Scientist: The target is SH3 domain-binding glutamic acid-rich-like protein 2, and the site is a patch of loops with neighbouring helices. The binder is a nanobody, numbered sequentially rather than by an antibody scheme.

Target: MVIRVFIASSSGFVAIKKKQQDVVRFLEANKIEFEEVDITMSEEQRQWMYKNVPPEKKPTQGNPLPPQIFNGDRYCGDYDSFFESKESNTVFSFLGLKPRLASKAEP

Starting binder: EVQLVESGGGLVQPGGSLTLSCAASGFTFSSYNMAWYRQAPGKKRELVAFILKDGLPFYMDSVKGRFTISRDNAKNSVYLQMNSLRAEDTAVYYCAANEPGSTSTSWGQGTLVTVSS

Co-folded model of the target and the binder:
């Protein structure tokens, strides 16, 4: 299973861009394998994202705001959920990954 | 040169409705993503809604169910239908345009919306 981060790379919305970058940078810093899925580049992927966000998380009109985070087909959450998981030190559980020992010591 | 001209702002009572328009020129409108932002007095400019070049709309939580963004590529225009207006919707509303893949944003001059009884 690989982490998937659904983004809209061409939105031009700075706050959305910053949130997308915060997720991506966290995954990179922790050496977590992931892929970016750009909903502006694929109608199929956008429709998949919309269909697979849980009904209680879907907006009443329009589309779920990027970023949206999945592990394979399993919905993890949006940026606010991701941010909360970092603040409560539960981010690996949020991503459906096994907890990691403190491995950020200098080599 | 990208030009964006907003119109339709004004004074409206709480619970009222208003339609903002943005006429665009100087670029291939159908290839751009469009957005509405607003800036209330003493606040930072904030995104309200955006619509991708293929017509796919997105809304911030503060306006979901009340505002509708749309675009008309034949008229090079983007619209914001604002319903159930509240005092906290009082702001200068700005039209914005982004080319896909670009980091630069083009802005209009803004149109004032005042919601007051």
């Amino acid at each position: 299973m690989v982490i998937r981060v659904f983004i809209a790379s061409s939105s031009g919305f700075v706050a959305i861009k910053k949130k997308q970058q915060d997720v991506v940078r966290f995954l990179e810093a922790n050496k977590i394998e992931f892929e970016e899925v750009d909903i502006t580049m694929s109608e199929e992927q956008r429709q998949w994202m919309y269909k697979n966000v849980p009904p209680e998380k879907k907006p009443t009109q329009g589309n779920p705001l990027p970023p949206q985070i999945f592990n394979g087909d399993r919905y993890c959450g949006d940026y606010d959920s991701f941010f909360e998981s970092k603040e409560s030190n539960t981010v690996f559980s949020f991503l459906g990954l096994k907890p990691r020992l403190a491995s950020k010591a200098e080599p | 040169e990208v030009q964006l001209v907003e119109s339709g702002g004004g004074l409206v009572q709480p619970g009222g409705s208003l339609t903002l328009s943005c006429a665009a020129s100087g670029f291939t409108f159908s290839s751009y993503n469009m957005a509405w932002y607003r800036q209330a007095p003493g606040k930072k400019r904030e995104l309200v809604a955006f619509i991708l070049k293929d017509g796919l709309p997105f809304y911030m939580d503060s306006v979901k169910g009340r505002f509708t963004i749309s675009r008309d590529n034949a008229k090079n225009s983007v619209y914001l239908q604002m319903n159930s207006l509240r005092a906290e919707d009082t702001a200068v509303y700005y039209c914005a345009a982004n080319e896909p893949g670009s980091t630069s944003t083009s802005w209009g001059q803004g149109t004032l919306v005042t919601v007051s009884s």

How do they meet?

Colleague: Every structure and outcome here is computed, not measured. The binder's CDR2 loop lies along target residues Q61 to P66, with binder F58 against target I39 and N63 to P66. Binder Y37 and L47 touch target F13. Residues I don't call the target's belong to the binder.

Scientist: In the first trial, do N33D, L52K, L56D and G101S together compromise binding?

Colleague: Yes, predicted binding is weaker, so the start remains the running best. Originally L52 rests on target T40, and L56 on target R46 and N63. The variant has no reliable pose. Charging those leucine positions may spoil their packing, but no mutation is isolated.

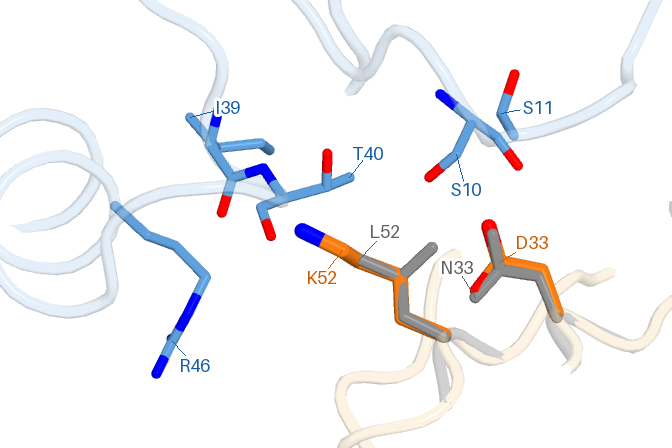
N33D and L52K overlaid on the earlier pose, with old side chains gray, new ones orange, and target S10, S11, T40 and R46 blue. The close-ups each come from a single predicted structure, whose polar contacts are dashed; a bond that most other predictions lack is treated as absent in the text.

Scientist: What would you expect from N33R with F50W?

Colleague: Probably weaker binding. N33 only grazes target S10 and S11, and F50 target L65. Their larger replacements may not fit, though no dependable pose shows this.

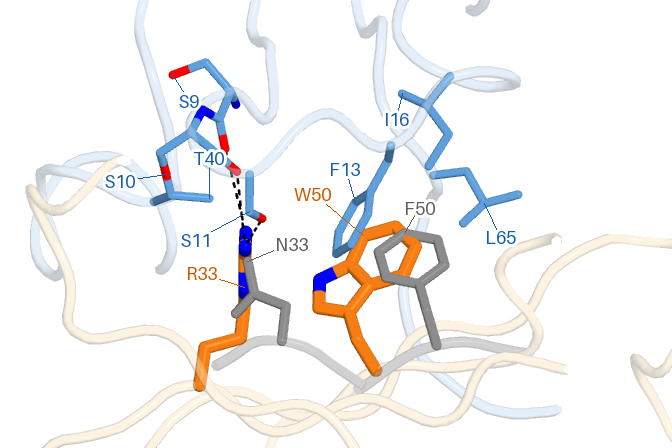
F50W and N33R near target S10, S11, F13 and L65.

Scientist: How would L52Y change engagement?

Colleague: It weakens predicted engagement. An aromatic ring may be too bulky where leucine meets target T40, but the variant's placement is uncertain.

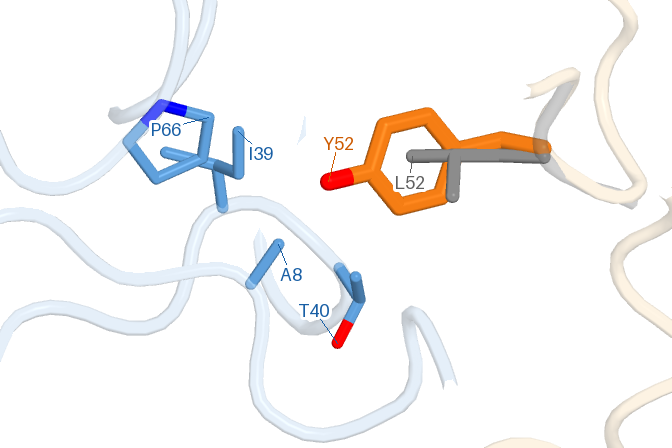
L52Y overlaid on the earlier pose near target I39 and T40.

Scientist: Characterise the outcome of Y59M with T103D.

Colleague: Greatly improved binding is predicted, making this the running best. T103 has no steady partner, whereas D103 forms a salt bridge with target K17. M59 only brushes target Q61 and G62, where tyrosine packs. N33 and L52 engage target S11, and target F13 gains N98 while losing L47. The salt bridge plausibly helps, though the mutations come together.

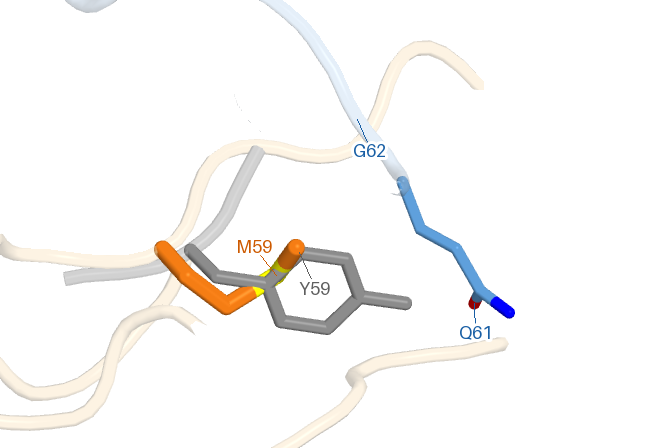
Y59M beside target Q61 and G62.

Scientist: Would D54G be preferred over the running best?

Colleague: No, predicted binding is about equal, so it isn't kept. D54 merely skims target T40 and glycine makes no lasting contact, suggesting a dispensable side chain.

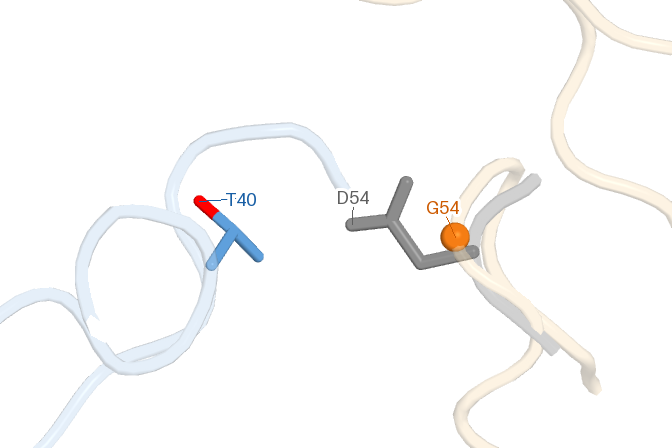
D54G beside target T40.

Scientist: Summarise the consequence of N98R.

Colleague: Sharply reduced predicted binding. N98 sits against target G12 and F13. Arginine hydrogen-bonds to the target's G12 backbone but leaves the ring, and D103's salt bridge disappears. Its length or charge may disturb CDR3.

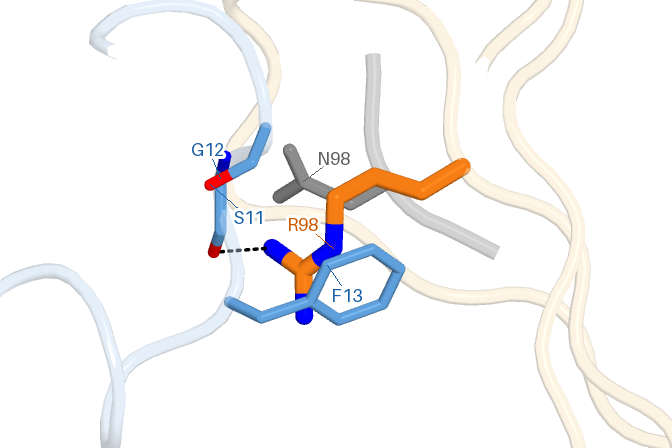
N98R near target S11, G12 and F13.

Scientist: Does N33Y compromise binding?

Colleague: Yes, severely, in the prediction. N33 hydrogen-bonds to the backbone of target S10 and S11 and touches target F13. Tyrosine probably cannot reproduce that close polar fit, and no reliable pose emerges.

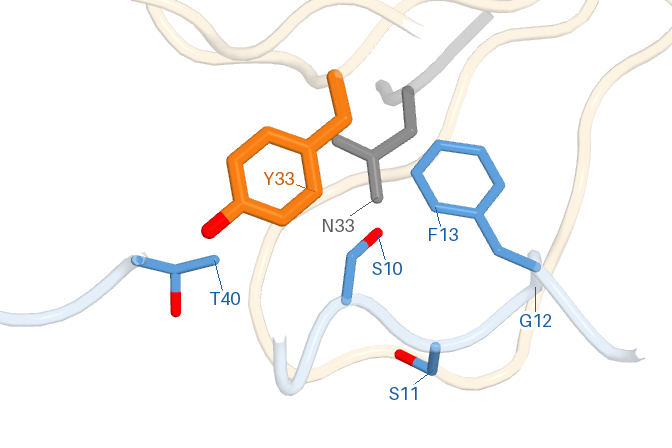
N33Y near target S10, S11 and F13.

Scientist: What would you expect T105L to do?

Colleague: Strengthen binding, by the prediction, so it is carried forward. Threonine has no steady contact, while leucine lies against target F13, probably covering more of that hydrophobic ring. N98 also gains a hydrogen bond to the target's G12 backbone, while N33 loses its bond to target S11.

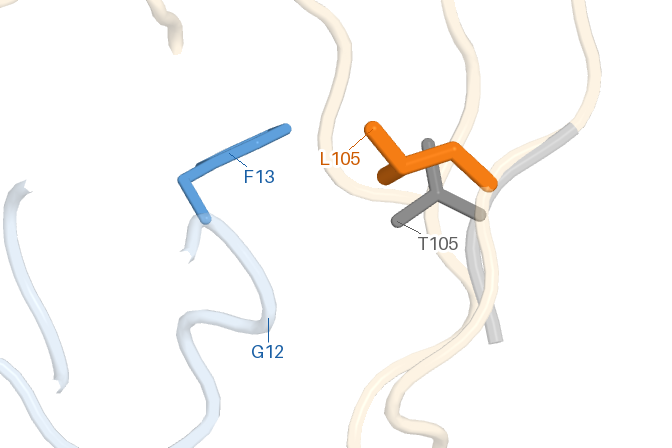
T105L beside target G12 and F13.

Scientist: How would M59Y with N98Q change engagement?

Colleague: Modelled engagement weakens greatly. Tyrosine keeps methionine's contact with target Q61 and adds target G62. Glutamine trades N98's hold on target G12 and F13 for a hydrogen bond to target S10, and M60 leaves target I16. I suspect glutamine's extra length, though it isn't tested alone.

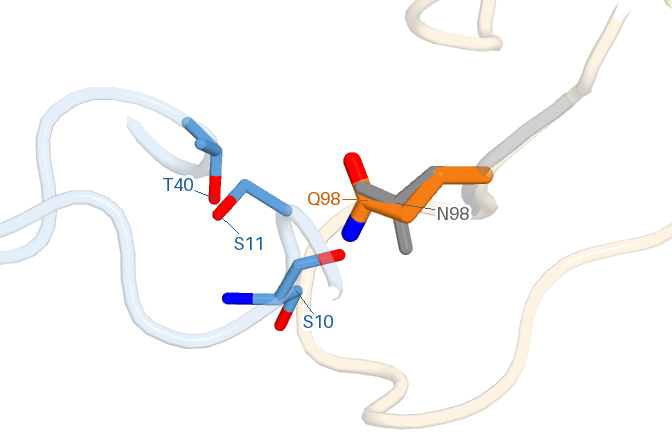
N98Q near target S10, S11 and T40, with the old binder overlaid on the new pose.

Scientist: Characterise the outcome of D103R.

Colleague: Impaired binding is predicted. The salt bridge to target K17 gives way to neighbouring positive charges, and N98 loses its bond to target G12. That suggests position 103 suits an acid.

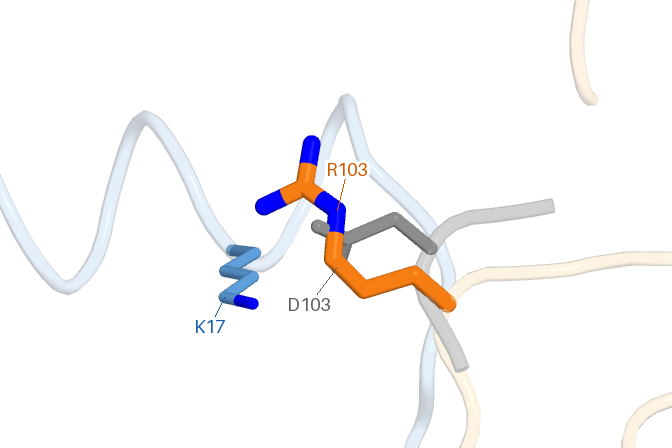
D103R beside target K17.

Scientist: Would F50I be preferred?

Colleague: No, the running best is predicted to bind far better. Both side chains touch target F13 and I16, and contacts elsewhere are both gained and lost, so they offer no clear explanation. The flat ring may simply fill this space better.

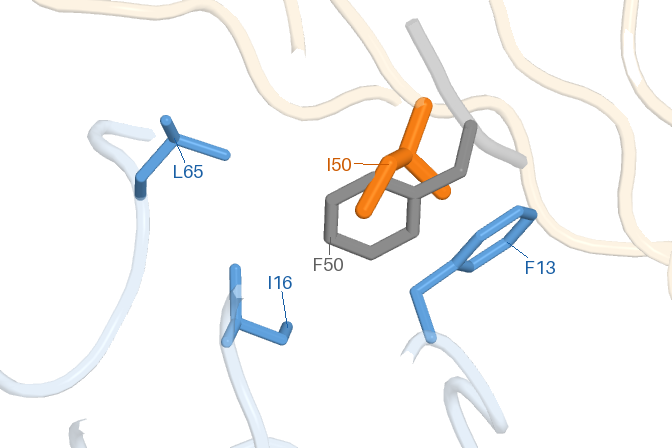
F50I near target F13, I16 and L65.

Scientist: Summarise the consequence of L52N.

Colleague: Greatly reduced predicted binding, with no trustworthy pose. L52 rests against target S11 in the running best. Asparagine is similarly sized but polar, so considering L52Y too, both shape and hydrophobicity seem to matter.

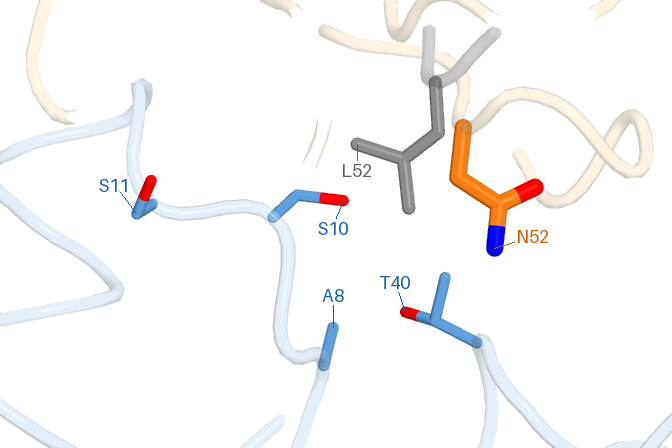
L52N near target A8, S10, S11 and T40.

Scientist: Do N33F, L52Q, D54H and P57E together compromise binding?

Colleague: Yes, predicted binding falls steeply, and the pose is unresolved. Phenylalanine cannot supply N33's hydrogen bond to target S10, glutamine makes position 52 polar, and P57 normally bonds through its backbone to target N63. Blame cannot be apportioned.

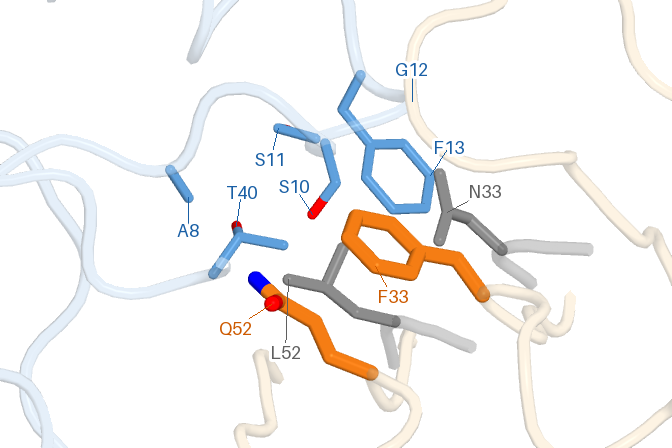
N33F and L52Q near target S10, S11 and F13.

Scientist: What would you expect from F58V with P100L?

Colleague: Much weaker binding is expected, with no settled pose. F58 nestles among target I39 and N63 to P66, whereas P100 just grazes target S10. Valine may underfill that space, although losing proline could also loosen CDR3.

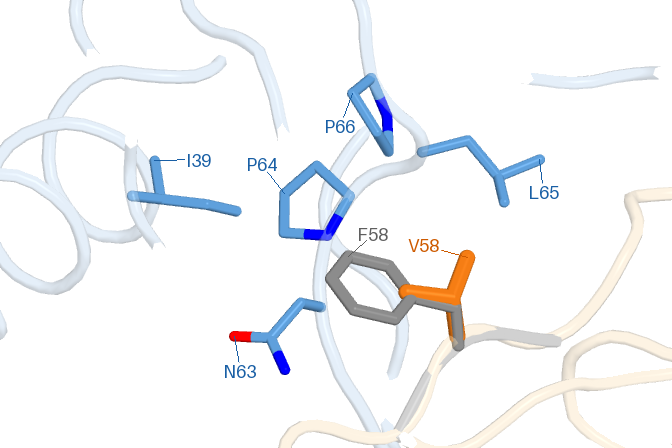
F58V overlaid on the earlier pose near target I39 and N63 to P66.

Scientist: How would A35E with D54W change engagement?

Colleague: Computed engagement weakens greatly, leaving placement uncertain. A35 sits against target F13, where a larger, charged residue probably fits poorly. Tryptophan could also crowd target T40, which D54 only skims.

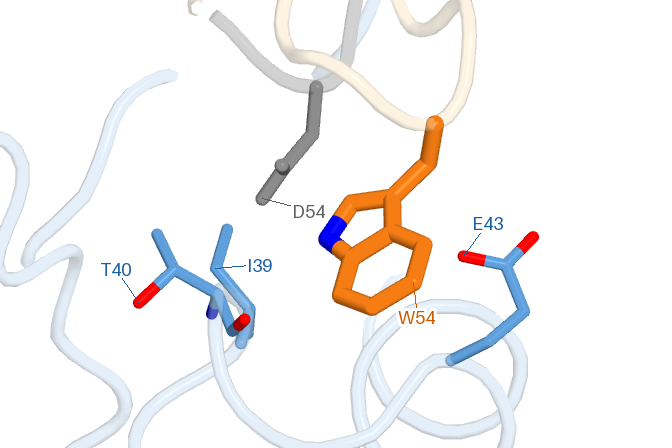
D54W near target I39, T40 and E43.

Scientist: Characterise the outcome of N98S with L105F.

Colleague: Severely impaired binding is predicted. F105 retains leucine's contact with target F13 and adds target G12, but serine loses N98's hold on both. N33's bond to target S10 and Y37's contact with target F13 also go. Serine may be too short, or phenylalanine too bulky.

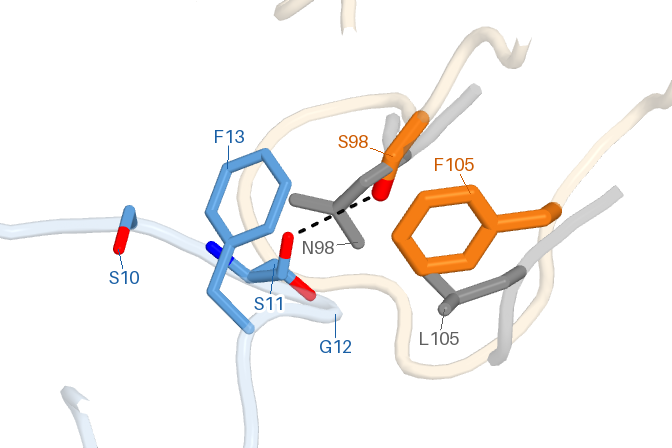
N98S and L105F near target S10 to F13.

Scientist: Would a variant with D54G, P57R, S102T and D103E be preferred?

Colleague: Yes, it is predicted to bind better and is kept. R57 preserves proline's backbone bonds to target N63 and adds a hydrogen bond to target Q61. Where S102 brushes target G12, T102 makes backbone hydrogen bonds with target S11 and G12. E103 maintains the bridge to target K17. G54 gives up a faint touch on target T40, while L56 gains packing there and on target I39. The added bonds may help, but no single mutation earns the credit.

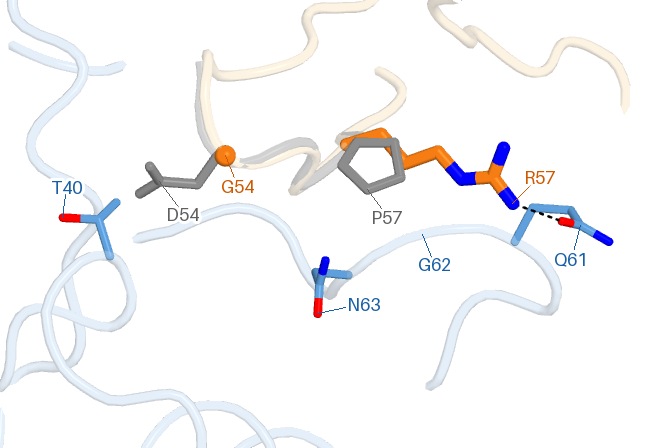
P57R and D54G near target T40 and Q61 to N63.

Scientist: Which design is best overall?

Colleague: That one, carrying D54G, P57R, Y59M, S102T, T103E and T105L relative to the start. It is predicted to bind far better than the start, with a confidently modelled interface.

Final binder: EVQLVESGGGLVQPGGSLTLSCAASGFTFSSYNMAWYRQAPGKKRELVAFILKGGLRFMMDSVKGRFTISRDNAKNSVYLQMNSLRAEDTAVYYCAANEPGTESLSWGQGTLVTVSS

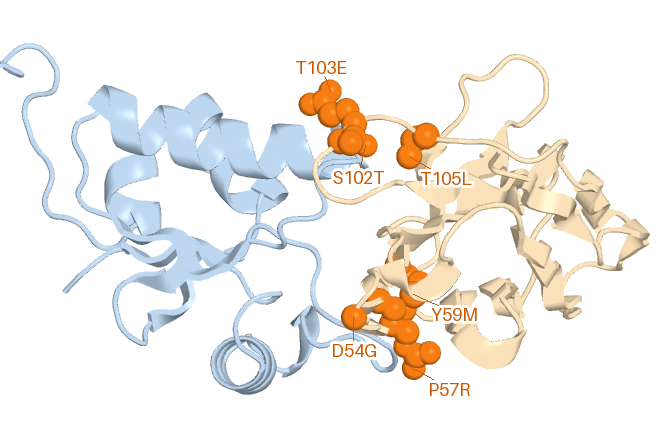
The final complex, with the target pale blue, the binder pale orange and side chains that differ from the start as orange spheres.

Scientist: What does this target want from a binder?

Colleague: The predictions favour surrounding target F13 with hydrophobic side chains: small A35, aromatic F50 and aliphatic L105. They favour asparagines at 33 and 98, which join T102 in hydrogen-bonding to the target's S10 to G12 loop, and an acid at 103 facing target K17. In CDR2, they favour keeping leucine at 52, the packing of L56 and F58, and position 57's backbone bonds to target N63.

They argue against arginine at 98 or 103, tyrosine at 33, bulky or polar replacements at 52, and isoleucine at 50. Shrinking F58 or charging A35 also looks unfavourable, though that evidence comes only from combined mutations.